Side-chain requirements of a nanobody designed against an FeS cluster biogenesis protein

A phenylalanine, set in a strand among leucines and a valine, marks the hydrophobic centre of the site examined here. The target is an FeS cluster biogenesis domain-containing protein from Actinomycetes, and the sequence used may represent a single domain. All structures and binding outcomes described here are computed, not measured.

Target sequence: MLAMTDAAAEAISALTSQDGQQAAGLRFAVREENESGAQLALSIAPAPEDGDQVLGTDSGARVFLEPQAATFLDDKVLDVQQDEQGQLNFAVMQQEG

Starting nanobody sequence: QVQLVESGGGLVQAGDSLRLSCAASGLTLDDYVNGWFRQAPGREREFVASIYGGDGRTYGTDSVKGRFAISRDNAKNTMYLQMNSLKPEDTAVYYCAAGRSYDDFVLWDYWGQGTQVTVSS

Folding the sequences together gives this model.
């Protein structure tokens, strides 16, 4: 199961709360497979699609994982850092362990 | 197979310059946002600089602004970090990364193994 840092969960909650859309979430899908793995596609979605894995946190973050993305992300952790320009930089990294 | 391989790290003195390289294979850097991060002992990994595919727009963290410059050579599929006026606080392992830009964020899902930069006073 994809793990998220507290920082990532807070950033996702902020991104998906725009204009009062409380059911919205950050959706991960697989765009295409290359020779080294899958390319992820990210979007802010108003609701999960059928078959999506839904993750939530106490901070109200909602994440929707297409089944193929859920498989790819099963051993990963999602972190985030905001730079001085306000740009969010999400990192998908291998879980230790 | 995607690989990002850093080189050019080493031990230098304060005020010196150093150029890091990151050679990519298995992906085309121009299709991605390319970036450098660094991690000093006992600290969290921090964003240093990025360059966008296509228009080549660059960004850098305030602590390195005016001293470090990121660039890319598409013919060699290689990105660079030119580090000038180095300070002891720049000592860290430097990682290159590649990611995709979305409207509100970048997702960094390819990483190098890191190269050590040590700046002595």
């Amino acid at each position: 199961m994809l793990a998220m840092t507290d920082a990532a969960a807070e950033a996702i909650s902020a991104l998906t709360s725009q204009d009062g859309q409380q059911a919205a979430g950050l959706r991960f899908a697989v765009r295409e497979e290359n020779e080294s793995g899958a390319q992820l596609a990210l979007s802010i979605a108003p609701a999960p699609e059928d078959g999506d894995q839904v993750l939530g946190t106490d901070s109200g973050a909602r994440v929707f994982l297409e089944p193929q993305a859920a498989t790819f992300l099963d051993d990963k952790v999602l972190d985030v850092q905001q730079d001085e320009q306000g740009q969010l930089n999400f990192a998908v990294m291998q879980q230790e362990g | 197979q995607v690989q990002l391989v850093e080189s050019g790290g080493g031990l230098v003195q304060a005020g010196d310059s150093l150029r890091l390289s990151c050679a990519a294979s298995g992906l085309t850097l121009d299709d991605y946002v390319n970036g450098w991060f660094r991690q000093a002992p006992g600290r969290e990994r921090e964003f240093v600089a990025s360059i966008y595919g296509g228009d080549g727009r660059t960004y850098g963290t305030d602590s390195v602004k005016g001293r470090f410059a990121i660039s890319r050579d598409n013919a060699k599929n290689t990105m660079y970090l030119q580090m000038n006026s180095l300070k002891p606080e720049d000592t860290a392992v430097y990682y290159c990364a590649a990611g995709r830009s979305y409207d509100d964020f970048v997702l960094w899902d390819y990483w190098g193994q890191g190269t050590q930069v040590t700046v002595s006073s």

Numbering runs sequentially along each chain and follows no antibody scheme. In the starting model, binder Val106 and Trp108, in the CDR3 loop, pair backbone to backbone with the target strand carrying Leu88, Phe90 and Val92, while binder Phe105 and Leu107 rest against Phe90. Each mutant is made from, and compared with, the best design so far, termed the incumbent. Substitutions always refer to the binder.

The first mutant combines p.Arg100Lys with p.Leu107Pro. Arg100 lies near the like-charged target Arg31, and Leu107 contacts target Leu40, Leu42, Phe90 and Val92. Predicted affinity decreases, and no reliable pose emerges. Lysine keeps the charge, so the likelier cause is proline, which offers less hydrophobic surface and could distort the paired backbone.

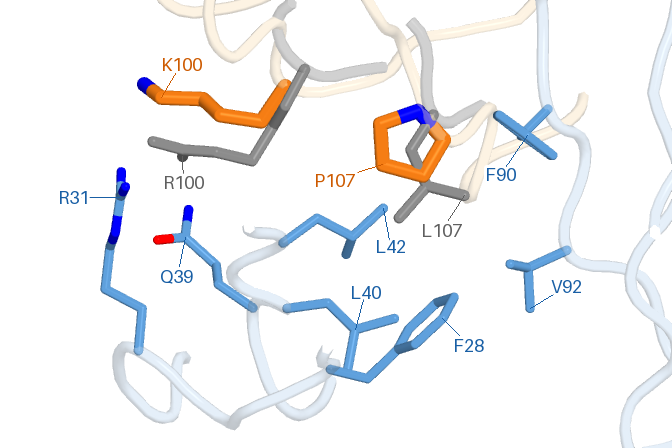
Substitutions p.Arg100Lys and p.Leu107Pro laid onto the earlier pose near target Arg31 and Phe90, with old side chains gray, new ones orange and target residues blue. These views use one predicted model apiece and draw its polar contacts as dashes; only those that persist from model to model count as bonds in the text.

In p.Tyr52Gln with p.Trp108Gln, the CDR2 tyrosine being replaced only grazes target Gln87, whereas the tryptophan lies against target Asn89 and Phe90 and hydrogen-bonds to the former. The pair lowers predicted affinity and leaves the binding mode uncertain. Loss of the broad indole ring is the more plausible explanation.

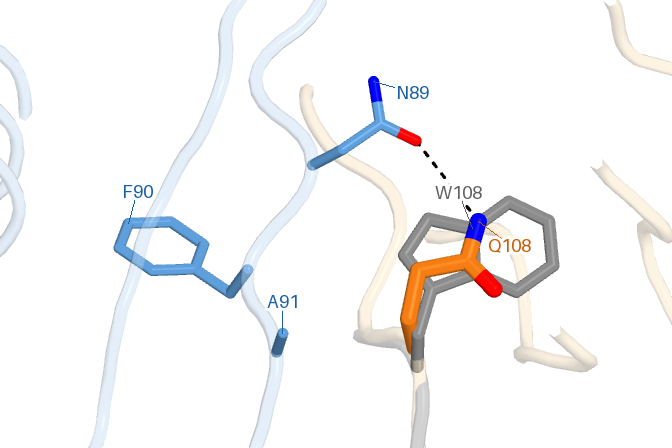
Substitution p.Trp108Gln beside target Asn89, Phe90 and Ala91.

Substitutions p.Gly26Asp and p.Tyr102Val alter a CDR1 glycine without persistent contacts and a CDR3 tyrosine that leans on target Leu42 and hydrogen-bonds to the backbone of target Leu40 and Leu42. Predicted affinity falls. The complex cannot be modelled confidently, but valine presumably lacks the reach and hydroxyl group to replace tyrosine.

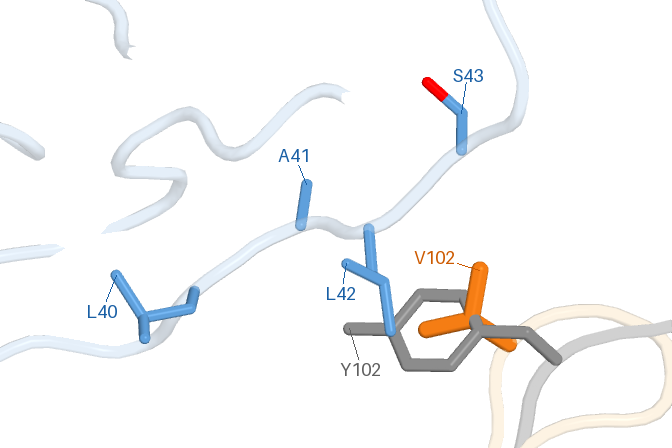
Substitution p.Tyr102Val beside target Leu40, Ala41 and Leu42.

Another mutant carries p.Phe105Ser and p.Val106Ile. Phe105 sits among target Leu15, Leu26, Leu42, Leu88 and Phe90, and Val106 touches target Gln87. The result is a decrease in predicted affinity, without a dependable pose. A small polar serine probably suits that hydrophobic cluster poorly, although isoleucine may contribute.

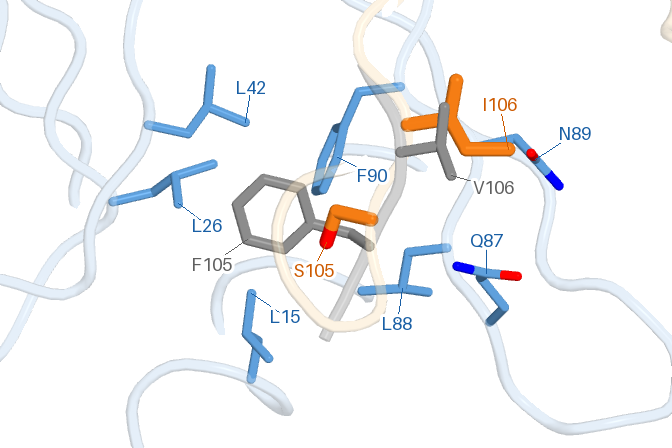
Substitutions p.Phe105Ser and p.Val106Ile near target Leu15, Gln87 and Phe90.

The pair p.Gly26Ser and p.Tyr102Arg revisits the unengaged glycine and the tyrosine bonded to target Leu40 and Leu42. Predicted affinity decreases, and the nanobody's placement is unresolved. Arginine offers length and hydrogen-bond donors, but may be a poor substitute for a rigid ring lying on leucine.

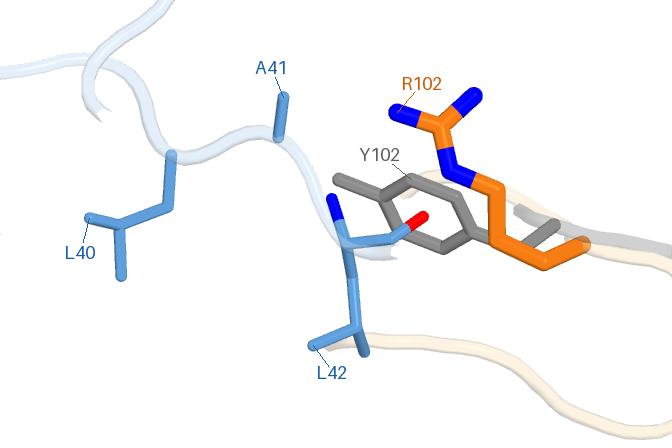
Substitution p.Tyr102Arg beside target Leu40, Ala41 and Leu42.

With p.Tyr52His and p.Phe105Leu, the changes fall on the marginal contact with target Gln87 and the ring within the hydrophobic cluster. Predicted affinity is essentially unchanged, so the starting design remains the incumbent. Binder His52 makes no lasting contact, while Leu105 loses target Leu26 but keeps Leu15, Leu42, Leu88 and Phe90. Hydrophobic character appears to matter more here than aromaticity.

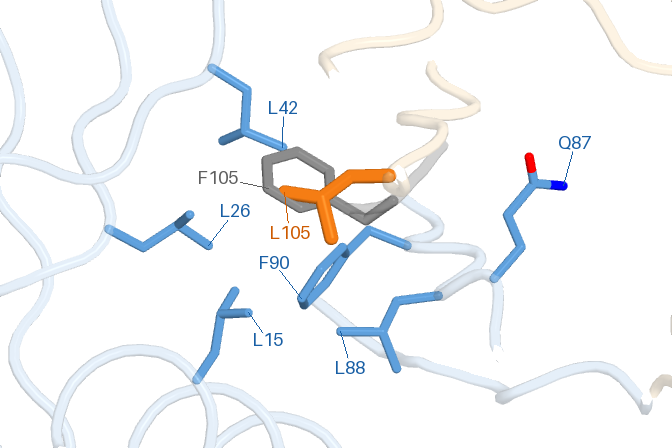
Substitution p.Phe105Leu among target Leu15, Leu26, Leu42, Leu88 and Phe90.

Next, p.Val106Ser and p.Asp109Leu replace the valine against target Gln87 and a CDR3 aspartate that skims target Leu40 and Val92. Predicted affinity increases, and this mutant becomes the incumbent. Binder Ser106 preserves the backbone pairing, and Leu109 settles against target Leu40 and Val92, although binder Leu107 releases Leu40. Exchanging a charge for a hydrocarbon beside nonpolar residues is a plausible source of the gain, but neither substitution is tested alone.

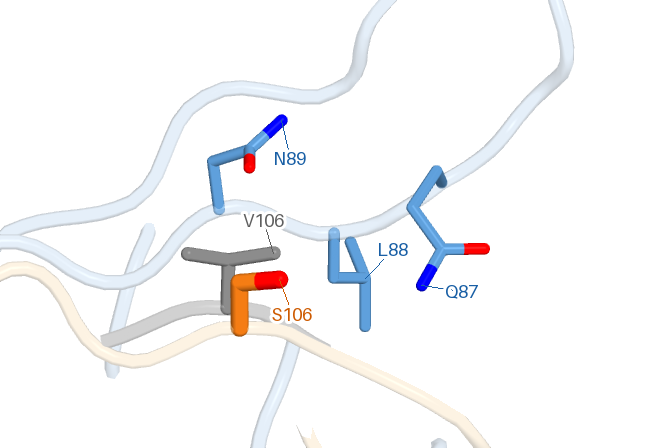
Substitution p.Val106Ser alongside target Gln87, Leu88 and Asn89.

On this background, p.Gly26Pro and p.Asp104Arg alter lightly engaged residues: the glycine brushes target Ser36, and the CDR3 aspartate target Leu15, Gln87 and Leu88. A rise in predicted affinity follows, and both substitutions are carried forward. Binder Pro26 rests on the target loop at Glu35 and Ser36, and Arg104 hydrogen-bonds to Gln18 in a target helix. Either a stiffer, better-seated CDR1 or the reach of arginine could account for this.

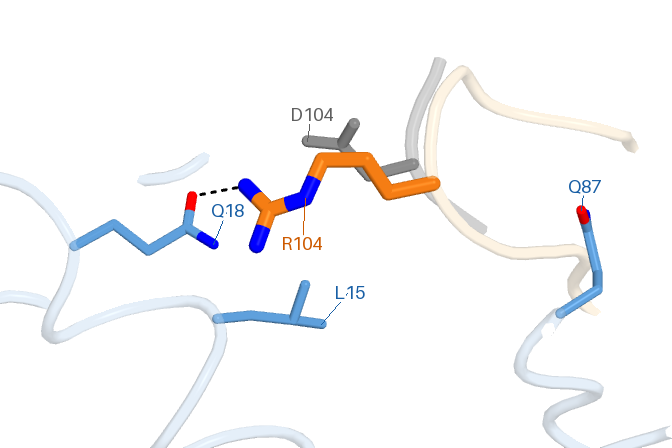
Substitution p.Asp104Arg near target Leu15, Gln18 and Gln87.

Substitutions p.Arg104Thr and p.Phe105Val exchange the partner of target Gln18 and the ring contacting target Leu15, Leu42, Leu88 and Phe90. Predicted affinity holds about level, and the incumbent stays. Binder Thr104 pairs with the backbone of target Leu88, while Val105 reaches the same cluster except Leu42. New hydrogen bonds from CDR3 to target Gln87 may offset the lost contacts.

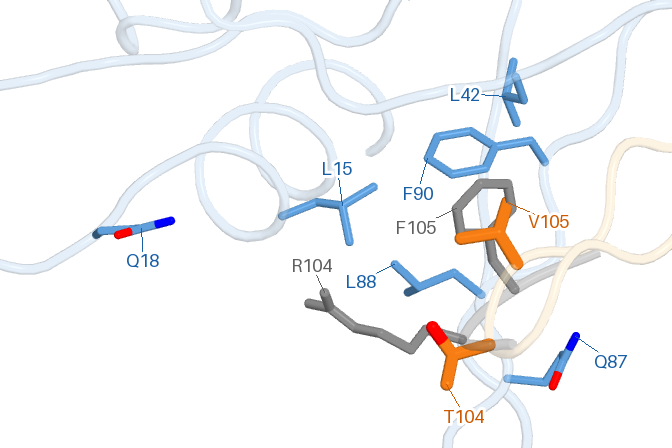
Substitutions p.Arg104Thr and p.Phe105Val near target Gln18, Leu88 and Phe90.

The mutant bearing p.Asp31Asn and p.Leu109Ile changes a CDR1 aspartate with no stable partner and the leucine on target Leu40 and Val92. There is no appreciable shift in predicted affinity, and neither substitution is kept. Binder Asn31 remains unengaged, while Ile109 touches target Leu40 and Phe72, suggesting that either branched hydrocarbon can cover this patch.

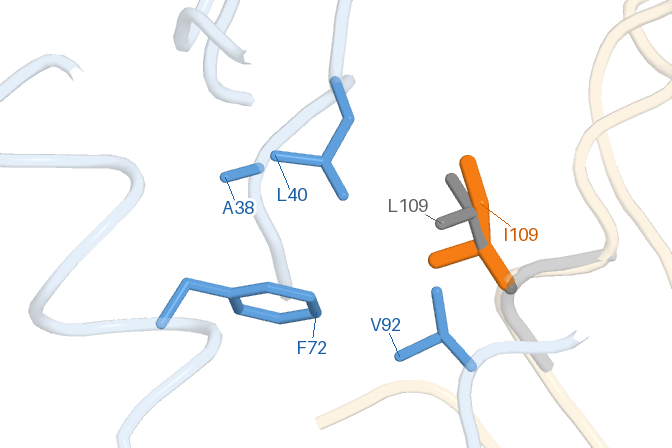
Substitution p.Leu109Ile among target Leu40, Phe72 and Val92.

Within CDR3, p.Arg100Glu accompanies p.Asp103Glu. In the incumbent, Arg100 hydrogen-bonds to the backbone of target Leu40, and Asp103 has no regular contact. Predicted affinity increases greatly, making this mutant the incumbent. Binder Glu100 forms a salt bridge with target Arg31, lies against Gln39 and Leu40, and still bonds to the Leu40 backbone. In CDR1, binder Leu27, Asp31 and Tyr32 gain hydrogen bonds to target Ser36, Gln39 and Ala38, respectively. Because binder Glu103 finds no partner, the charge reversal is the likelier cause, though its effect is not isolated.

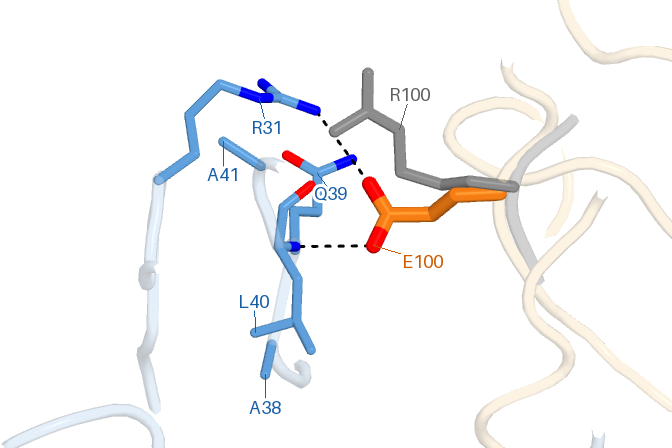
Substitution p.Arg100Glu near target Arg31, Gln39 and Leu40.

The combination of p.Ser106Leu and p.Leu107Asp affects the serine paired with target Leu88 and Phe90 and the leucine now lodged among target Phe28, Leu42, Phe90 and Val92. Predicted affinity drops sharply, and no trustworthy pose is obtained. Burying a carboxylate among nonpolar side chains would be costly, which may explain much of the decrease.

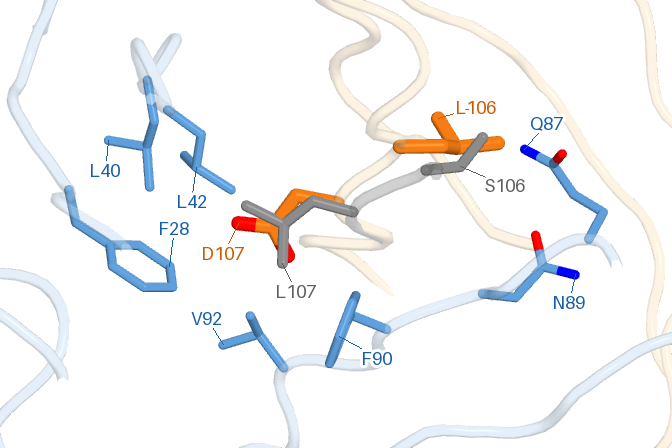
Substitutions p.Ser106Leu and p.Leu107Asp laid onto the earlier pose near target Phe28, Leu42, Phe90 and Val92.

In p.Tyr102Phe with p.Phe105Pro, the outgoing tyrosine bonds to the backbone of target Leu40, and the outgoing phenylalanine contacts target Leu15, Leu42, Leu88 and Phe90. A large decrease in predicted affinity results. Binder Phe102 touches target Ala41 and Leu42 without the hydrogen bond, and Pro105 retains only target Phe90. The missing hydroxyl and the vacated cluster may both contribute.

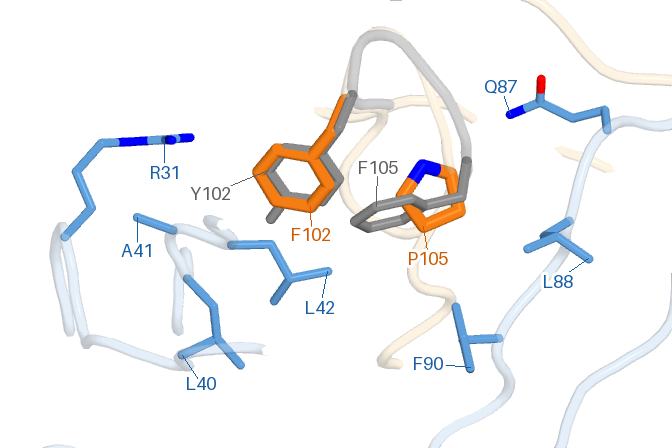
Substitutions p.Tyr102Phe and p.Phe105Pro near target Leu40, Leu42 and Phe90.

Substitutions p.Arg104Asn and p.Trp108Phe replace the hydrogen-bond partners of target Gln18 and Asn89, respectively. Together they reduce predicted affinity substantially. Binder Asn104 makes only glancing contacts, while Phe108 keeps the backbone pairing but loses the bond to target Asn89. The recently gained CDR1 bonds also disappear. Since threonine is tolerated at position 104 in another mutant, suspicion falls mainly on the loss of the indole and its NH donor.

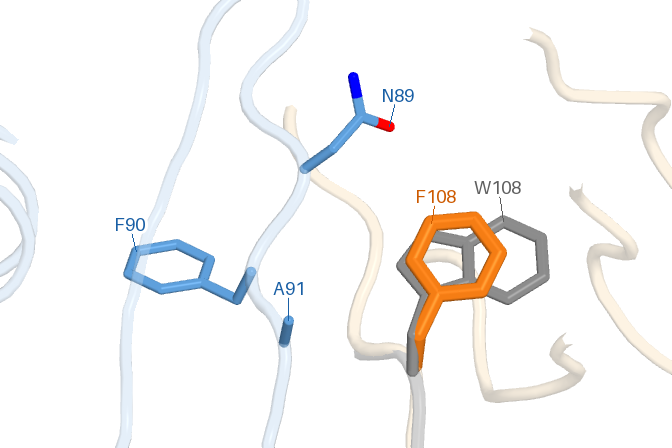
Substitution p.Trp108Phe beside target Asn89, Phe90 and Ala91.

The pair p.Tyr102Phe and p.Tyr110Phe removes only hydroxyl groups. Tyr102 bonds to the backbone of target Leu40, while Tyr110, also in CDR3, bonds to that of target Ala38 and contacts target Phe72. Predicted affinity decreases steeply. Both bonds vanish, with binder Phe102 still on target Leu42 and Phe110 scarcely engaged. At least one hydroxyl therefore seems important, probably as an anchor to the target backbone.

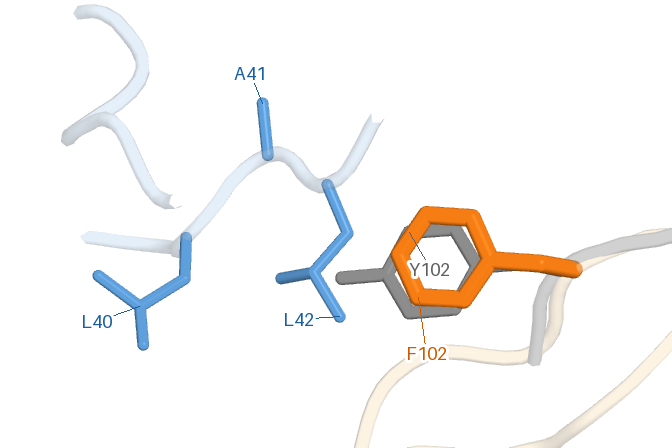
Substitution p.Tyr102Phe beside target Leu40, Ala41 and Leu42.

With p.Pro26Gly and p.Leu109Ala, smaller residues replace the proline on target Ser36 and the leucine on target Leu40 and Val92. The loss of predicted affinity is large. Binder Gly26 bonds through its backbone to target Ser36, Ala109 hardly reaches target Val92, and the bonds from binder Leu27, Asp31 and Tyr32 are lost. A looser CDR1 and an uncovered hydrophobic patch are both credible causes.

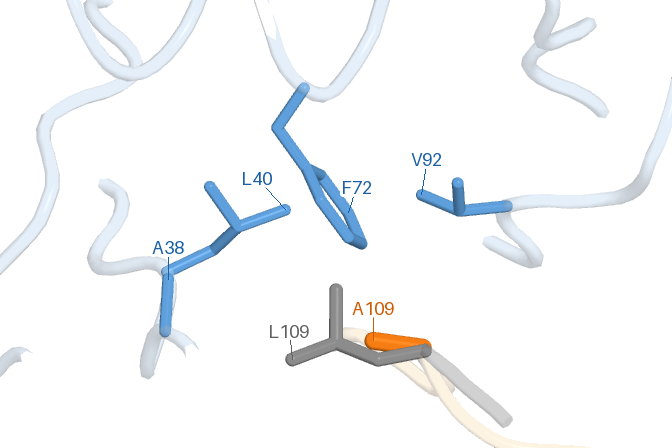
Substitution p.Leu109Ala among target Leu40, Phe72 and Val92.

Substitutions p.Ser106Ala and p.Leu107Ala trim the serine paired with target Leu88 and Phe90 and the leucine contacting target Phe28, Leu42, Phe90 and Val92. Predicted affinity decreases markedly. Binder Ala106 maintains the pairing, but Ala107 merely brushes target Leu42 and Phe90, and the same CDR1 bonds are lost. As with proline and aspartate at position 107, the result suggests a need for leucine's hydrophobic bulk.

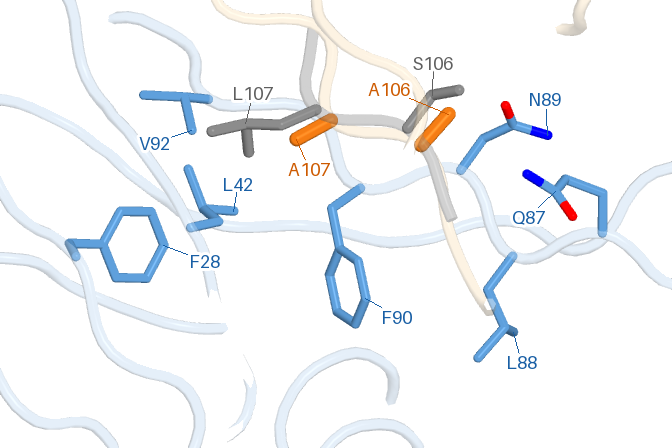
Substitutions p.Ser106Ala and p.Leu107Ala near target Phe28, Leu42, Phe90 and Val92.

The best design overall carries p.Gly26Pro, p.Arg100Glu, p.Asp103Glu, p.Asp104Arg, p.Val106Ser and p.Asp109Leu. Its predicted affinity is far above that of the starting nanobody, and its interface is modelled with confidence.

Final nanobody sequence: QVQLVESGGGLVQAGDSLRLSCAASPLTLDDYVNGWFRQAPGREREFVASIYGGDGRTYGTDSVKGRFAISRDNAKNTMYLQMNSLKPEDTAVYYCAAGESYERFSLWLYWGQGTQVTVSS

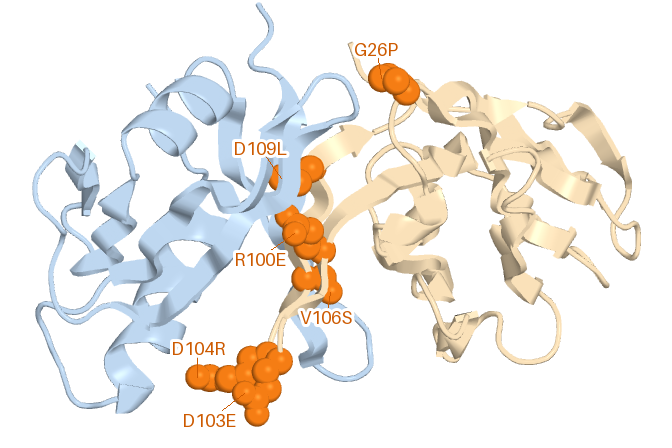
The final complex, with the target pale blue, the binder pale orange and side chains that differ from the start as orange spheres.

Taken together, the predictions favor a CDR3 that pairs its backbone with target Leu88, Phe90 and Val92 through binder positions 106 and 108, and covers the adjoining surface with hydrophobic side chains. Because every mutant is double, preferences at single positions remain inferences. On the binder, they point to leucine at 107, leucine or isoleucine at 109, and phenylalanine, leucine or valine at 105, with serine sufficient at 106.

Around this core, the predictions favor binder glutamate at 100 opposite target Arg31, tryptophan at 108 against target Asn89, and tyrosines at 102 and 110 that can bond to the target backbone. Binder proline at 26 appears to suit the target loop at Ser36, while position 104 accepts arginine or threonine. They disfavor proline at 105 or 107, polar or charged groups in the hydrophobic core, truncation of 107 or 109 to alanine, a positive charge facing target Arg31, and aromatic replacements that keep a ring but discard its hydrogen-bond donor.